The nanobody covered a patch of Acholeplasma ribosome silencing factor that spanned a loop bearing proline and aromatic residues, several strands with both nonpolar and charged side chains, and an adjoining helical region.

Target sequence: MQLLQQTIEILEKINAQDITVYEFLEKSPFYDYFVVATVNERASQSAVGYFNETLKSSIKQVEGKGQTGWLLIDLGDIVVHLFGEKDREFYGFDKRFMELKKKI

Starting nanobody: QLQLVESGGGLVQAGGSLRLSCTASGSPFTTGWFRQGPGKEREFVAYIYVPLGVTYYADSVKGRFTISRDNAKNTLYLQMNSLKSEDTAVYYCAALDDDDPSKSVWGKGTRVTVSS

In silico complex, binder last:
Amino acid sequence: MQLLQQTIEILEKINAQDITVYEFLEKSPFYDYFVVATVNERASQSAVGYFNETLKSSIKQVEGKGQTGWLLIDLGDIVVHLFGEKDREFYGFDKRFMELKKKI
Amino acid sequence: QLQLVESGGGLVQAGGSLRLSCTASGSPFTTGWFRQGPGKEREFVAYIYVPLGVTYYADSVKGRFTISRDNAKNTLYLQMNSLKSEDTAVYYCAALDDDDPSKSVWGKGTRVTVSS
Repeated sequence: MQLLQQTIEILEKINAQDITVYEFLEKSPFYDYFVVATVNERASQSAVGYFNETLKSSIKQVEGKGQTGWLLIDLGDIVVHLFGEKDREFYGFDKRFMELKKKI
Repeated sequence: QLQLVESGGGLVQAGGSLRLSCTASGSPFTTGWFRQGPGKEREFVAYIYVPLGVTYYADSVKGRFTISRDNAKNTLYLQMNSLKSEDTAVYYCAALDDDDPSKSVWGKGTRVTVSS
């Protein structure tokens, strides 16, 4: 659970909003958690640098870097999804995974 | 309900190639391949994250295997090149159901045998 706590702390440092954790665990063979947050352009541009500072060895891949409105940071057991506000609504993760929401 | 059917397994010589298919009867969200060799635990091979097309590979297959998807056919592929005897396994397709992401679905598997 240390990786999940570190992820949330990084997202707080970049002022990500509405940080939400979806817990899969044994329900998924691929990953244990999604961590979803809303970011503005500045936070999106800085996010990978902050993850590299403390979690570099955990980063498996990064996709959507720059101006896509959806940045994915794959930490293996945890997949981080950073959305612009409108993009978060459009992709609908909060509705899709509502039953998996973890209290934090 | 999401159902997965694999095909394309068979016998192939080392250094050869084989393409596996997995046809879905529903809407997968994350879908990928696992394998279980003789006397071994099931291990991850590769997955694709359907919304973004993002792929991830186990180190043991990186550079040799390519995962891809034909959205129109709702079919997942695993192109296996430069096959080695240690790739001998039953290959399983797995997915998370986009309509019920609290639940994973597995195919019955397709057998791949790599002869030296």

All structures and outcomes here were computed, and none rests on a binding measurement. Numbering runs sequentially along each chain, not by an antibody scheme.

At the start, binder Thr30, Phe34, Tyr47, Leu96 and Trp106 gathered around the target loop at Pro29, Phe30 and Tyr31. The binder's CDR2 lay across the strands, while its Phe29, Asp98 and Pro101 met the helix carrying target Arg96 and Phe97. This sequence was the first incumbent, the best design so far, on which changes were made.

Tyr47Met/Tyr49Arg/Tyr56Glu, in and around CDR2, was computed to be highly unfavorable. Binder Tyr49 had rested against target Phe34, Trp70, Leu72 and His81; arginine exchanged these for target Tyr31 and a salt bridge to Asp74. Met47 lost the tyrosine's hydrogen bond to that aspartate, and Glu56 left target Lys60 and brought like charge near Asp74. Lost packing and repulsion probably outweighed the new bridge.

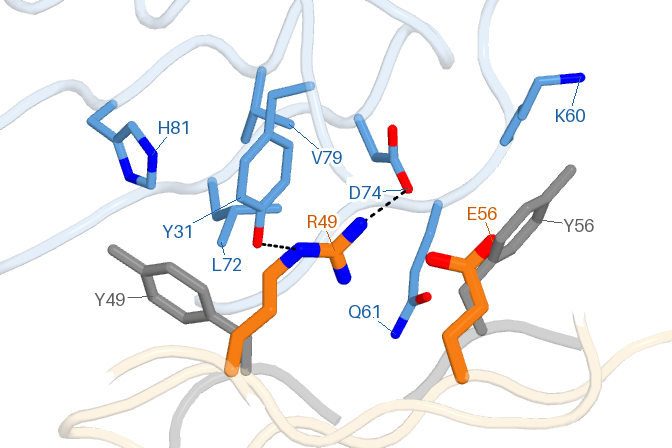
Tyr49Arg and Tyr56Glu, with old side chains gray, new ones orange, and target residues including Tyr31, Lys60 and Asp74 blue. In every panel, a dashed line is a polar contact in that particular model; only those that persist from model to model count as bonds in the text.

Tyr49Met/Leu52Met strengthened predicted binding and became the incumbent. Met49 lay against target Tyr31 and Phe34, while Met52 kept the leucine's contact with target Trp70 and added Leu72. Binder Tyr47 lost its hydrogen bond to target Asp74. Flexible nonpolar chains may have fitted these strands better, though neither change was tested alone.

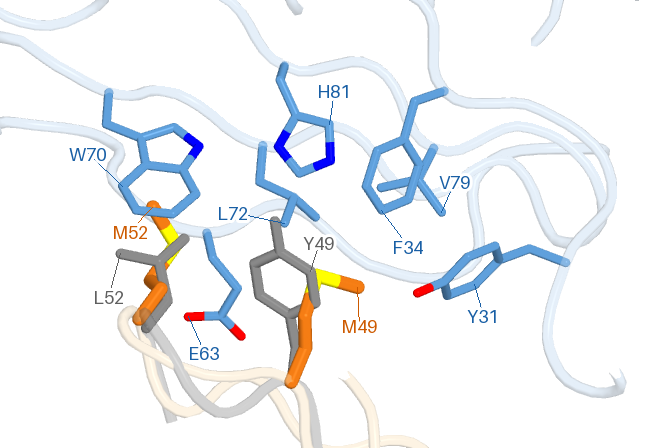
Tyr49Met and Leu52Met with target Tyr31, Phe34, Trp70 and Leu72.

With Met52Val/Pro101Leu, predicted binding was weaker. The shorter Val52 held target Trp70 but no longer reached Leu72, and binder Phe29 parted from target Phe34. In CDR3, Leu101 kept target Phe97 and added Leu100, but this and other new contacts apparently did not compensate.

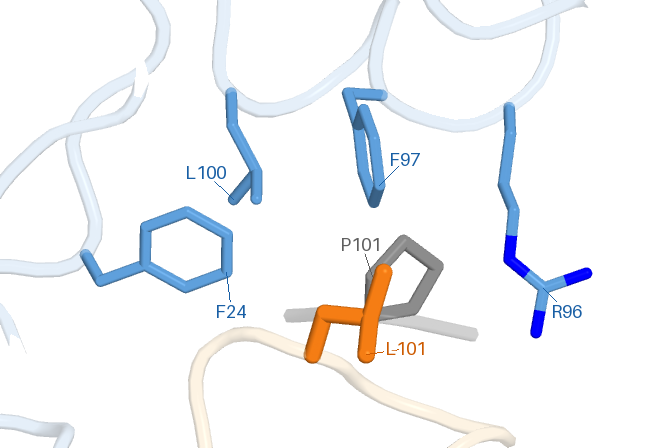
Pro101Leu beside target Phe97 and Leu100.

Leu96Pro/Asp98Ile, both in CDR3, was computed to be neutral, so the incumbent stayed. Pro96 gave up target Phe24 and Tyr31 and gained Pro29. Ile98 replaced the salt bridge to target Arg96 with packing against Phe24, Arg96, Phe97 and Leu100. Gains and losses may have cancelled.

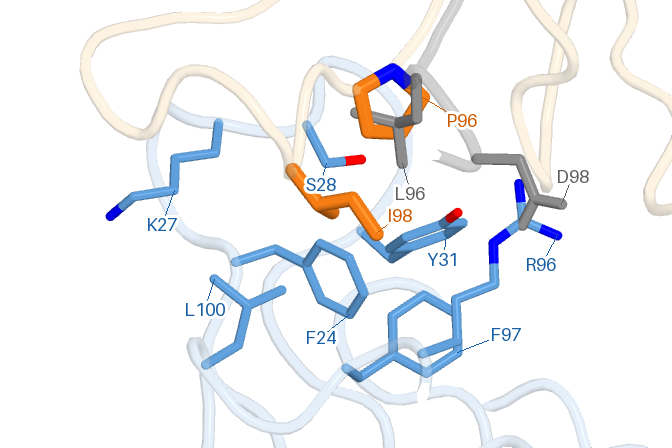
Leu96Pro and Asp98Ile among target Phe24, Tyr31, Arg96 and Phe97.

Gly32Glu/Tyr47Trp/Ala94Leu made predicted binding much weaker, and the binder could not be placed reliably. Its Gly32 and Ala94 had only grazed the target loop around Phe30, while Tyr47 leaned on target Phe30 and Tyr31. Enlarging all three plausibly crowded out that loop.

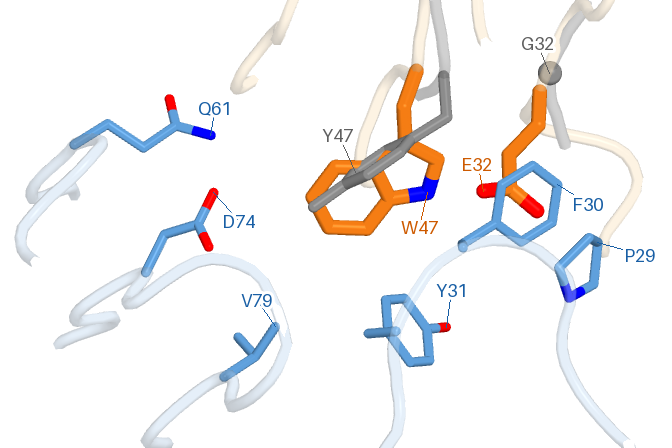
Tyr47Trp and Gly32Glu, laid onto the incumbent's pose, near target Pro29, Phe30 and Tyr31.

Asp98Thr/Ser102Gly left predicted binding about the same and was not kept. Thr98 still touched target Arg96 without the salt bridge, and Gly102 retained little of the serine's contact with target Lys27. Neither interaction appeared essential.

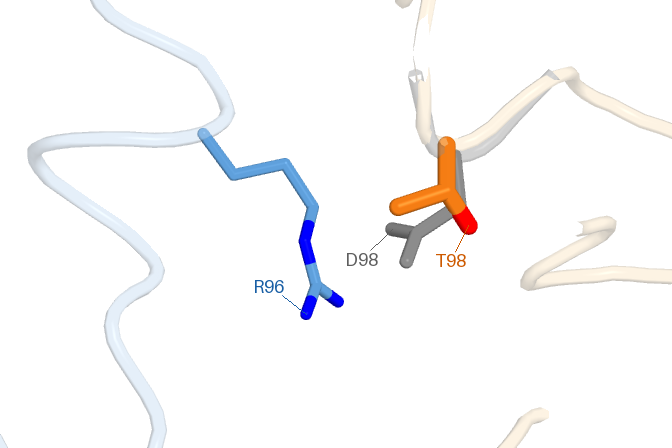
Asp98Thr next to target Arg96.

Ala95Ser/Asp98Asn had little computed effect, and the incumbent stood. Binder residue 95 only skimmed target Phe30 in either form. Asn98 hydrogen-bonded to target Arg96 in place of the salt bridge, again suggesting that the charge was dispensable.

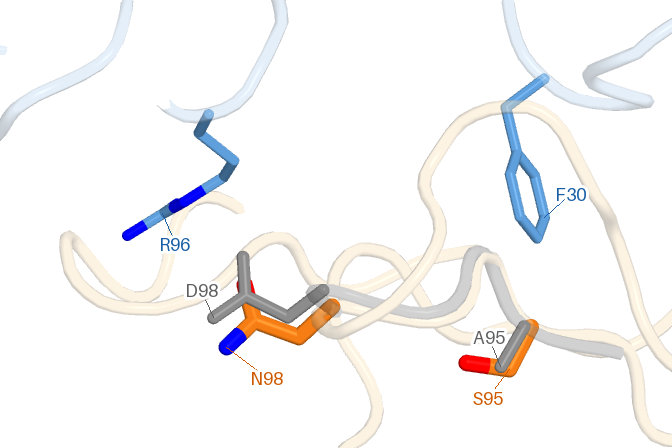
Asp98Asn and Ala95Ser with target Phe30 and Arg96.

Met49Gln/Ala94Val was computed to be very unfavorable. Where methionine had nestled against target Tyr31 and Phe34, the polar glutamine made only glancing contact. Val94, at the base of CDR3, pressed closer to target Phe30 than alanine had. Lost nonpolar packing, crowding of the loop, or both could have been responsible.

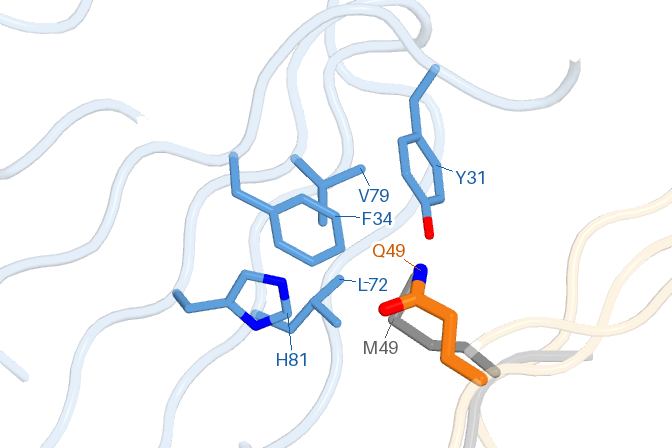
Met49Gln facing target Tyr31, Phe34 and His81.

For Phe29Tyr/Gly32Asp, predicted binding was far weaker, with no dependable model of the complex. Binder Phe29, in CDR1, had sat among target Phe34, Arg96 and Phe97. A hydroxyl there, or a carboxylate beside target Phe30, may have been costly to bury.

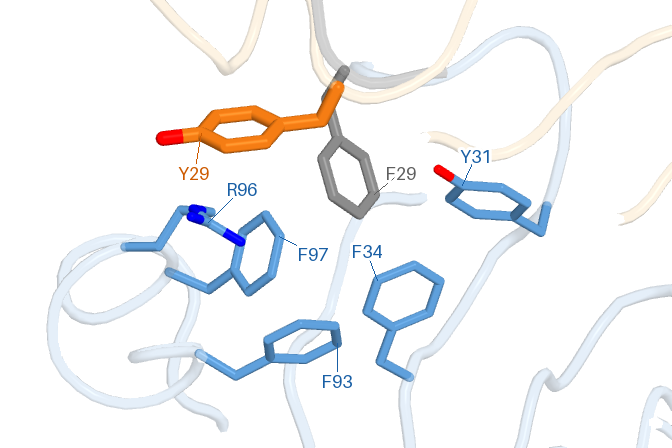
Phe29Tyr, superimposed on the incumbent's pose, with target Phe34, Arg96 and Phe97.

Tyr47Phe/Asp98Glu was unfavorable in the computation. Without the hydroxyl, binder residue 47 kept target Phe30 but lost Tyr31, whereas Glu98 preserved the salt bridge to target Arg96. That pointed tentatively to position 47. Binder Ser104 gained contacts with target Lys27 and Pro29, evidently too little to compensate.

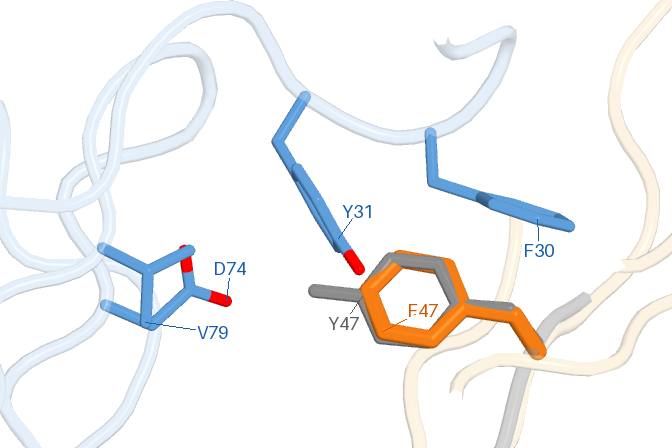
Tyr47Phe alongside target Phe30 and Tyr31.

Gly32Tyr/Ala95Val/Ser102Lys greatly weakened predicted binding and left the binder's placement uncertain. Its Gly32 and Ala95 had just brushed target Phe30, and Ser102 had touched target Lys27. As with the earlier replacements of Gly32, a side chain may have taken space the target loop needed.

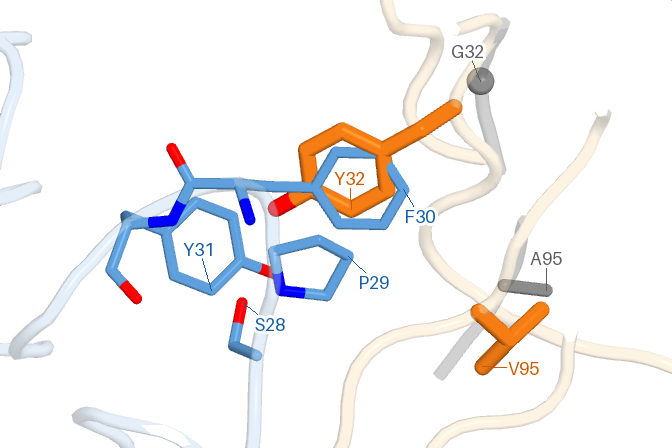
Gly32Tyr and Ala95Val, overlaid on the incumbent's pose, by target Pro29, Phe30 and Tyr31.

Met49Glu/Met52Gly was computed to be strongly unfavorable. Glu49 abandoned target Tyr31 and Phe34 and scarcely reached Leu72 and Val79, while Gly52 had no side chain to cover target Trp70 and Leu72. This likely stripped the strands of their nonpolar partners.

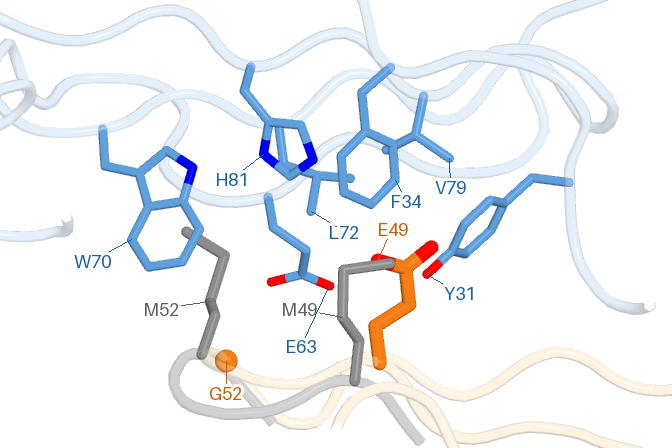
Met49Glu and Met52Gly opposite target Tyr31, Phe34, Trp70 and Leu72.

After Val54Arg/Ser102Tyr, predicted binding was much weaker. Arg54 kept the valine's contacts with target Glu63 and Leu72, adding a salt bridge to Glu63 and a hydrogen bond to the Trp70 backbone. Tyr102 extended from target Lys27 to Glu99 and Leu100. These apparent gains did not explain the result.

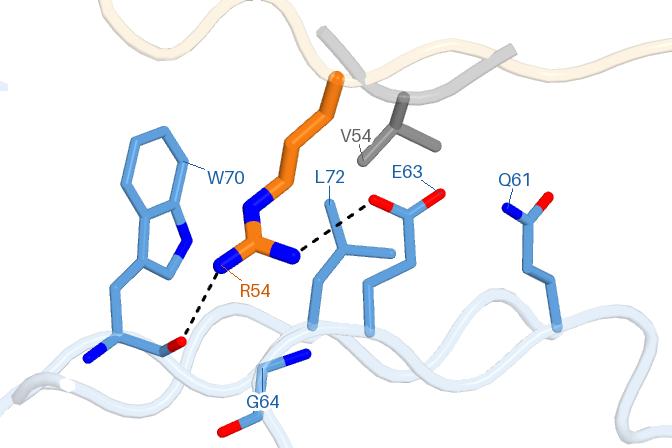
Val54Arg with target Glu63, Trp70 and Leu72.

Tyr47His/Thr55Ser/Asp98Gln was computed to be roughly neutral and was set aside. His47 held target Phe30 but not Tyr31, so losing that contact could not alone explain the earlier Phe47 result. Ser55 retained the backbone hydrogen bond to target Gln61, and Gln98 lay against target Arg96 without a salt bridge.

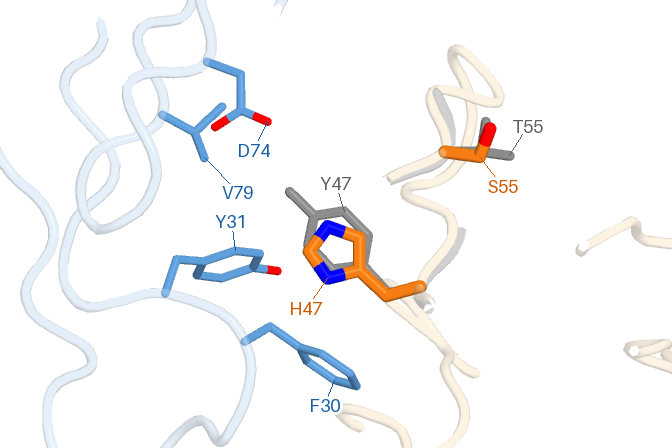
Tyr47His and Thr55Ser shown with target Phe30, Tyr31 and Asp74.

Thr30Ser/Pro51Phe/Thr55Glu was computed to be favorable and became the incumbent. Ser30 and Glu55 preserved the hydrogen bonds to target Tyr31 and Gln61, respectively. Phe51 touched target Tyr91 but lost the proline's contact with Trp70. Elsewhere, binder Phe29 gained target Phe93 and Met49 gained target Leu72 and Val79, while binder Tyr56 and Leu96 released target Lys60 and Phe30. Better nonpolar seating may have helped, but no single change could be credited.

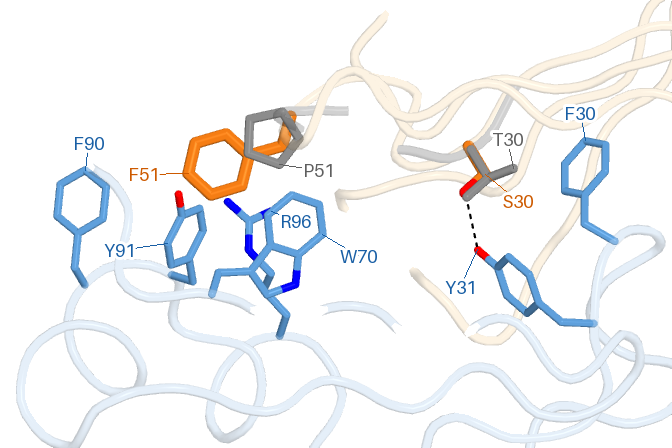
Thr30Ser and Pro51Phe with target Phe30, Tyr31, Trp70 and Tyr91.

Tyr47Leu/Ser104Leu gave far weaker predicted binding and no trustworthy binding orientation. Binder Tyr47 had flanked target Phe30 and Tyr31, and Ser104 had met target Pro29. Removing a ring on one side of that loop and adding bulk on another may have spoiled its fit.

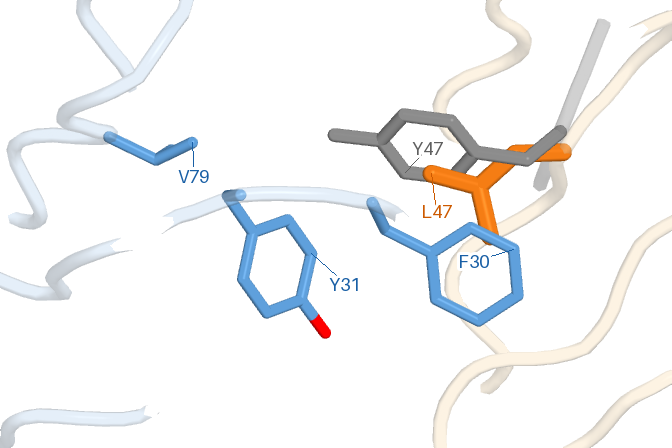
Tyr47Leu near target Phe30, Tyr31 and Val79.

With Val54Tyr/Asp98Leu, predicted binding was stronger, and both changes were kept. Valine had touched target Glu63, Trp70 and Leu72; Tyr54 spread across Gln61, Glu63, Leu72 and Asp74, hydrogen-bonding to Gln61 and Asp74. A ring with a polar tip plausibly suited this mixed surface. Leu98 traded the salt bridge for packing against target Arg96, and binder Phe51 and Met52 shifted their contacts toward the strands, so the credit could not be divided.

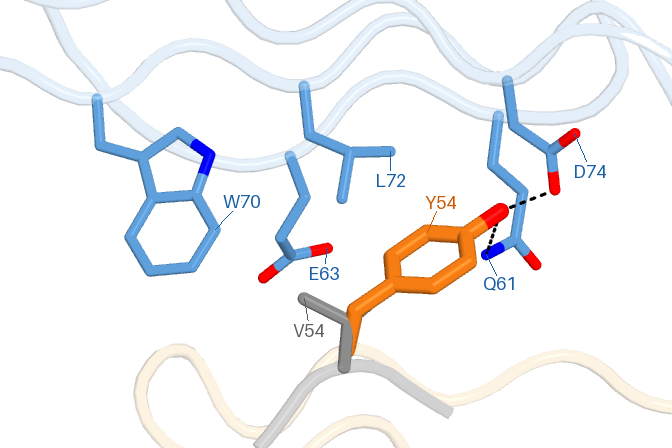
Val54Tyr among target Gln61, Glu63, Leu72 and Asp74.

That design was the best overall, carrying Thr30Ser/Tyr49Met/Pro51Phe/Leu52Met/Val54Tyr/Thr55Glu/Asp98Leu. Its interface was modelled with confidence, and its predicted binding was much stronger than that of the starting nanobody.

Final nanobody: QLQLVESGGGLVQAGGSLRLSCTASGSPFSTGWFRQGPGKEREFVAYIMVFMGYEYYADSVKGRFTISRDNAKNTLYLQMNSLKSEDTAVYYCAALDLDDPSKSVWGKGTRVTVSS

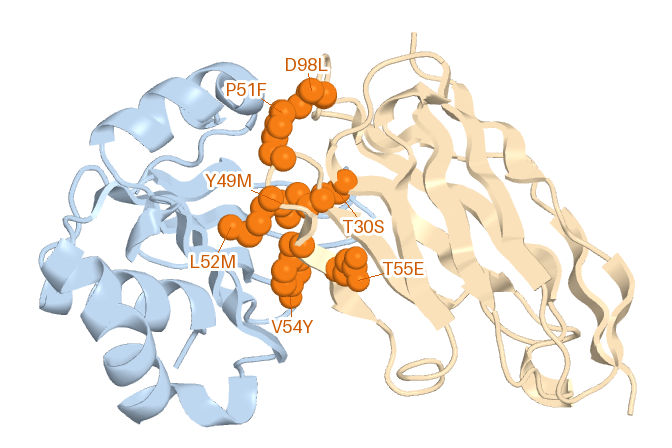
The final complex, with the target pale blue, the binder pale orange, and side chains differing from the start as orange spheres.

Taken together, the predictions favored a binder that enclosed the target's Pro29, Phe30 and Tyr31 without crowding them. Binder Ser30, Phe34, Tyr47, Leu96, Ser104 and Trp106 lined that loop. A ring with a polar group, tyrosine or histidine, seemed to suit binder position 47. Every design that enlarged binder Gly32 or Ala94 was computed to be highly unfavorable, though always alongside other changes.

Over the target's strands, the predictions favored flexible nonpolar chains at binder positions 49 and 52, phenylalanine at 51 against target Trp70 and Tyr91, and tyrosine at 54 reaching target Gln61 and Asp74. Binder position 55 bonded through its backbone and accepted different side chains. At the helix, binder Phe29 sat among target phenylalanines, while position 98 tolerated varied residues and needed no salt bridge. On the evidence of these combined changes, the predictions argued against glutamine or a charge at binder position 49, shortening 52, arginine at 54, and an acid at 56 close to target Asp74.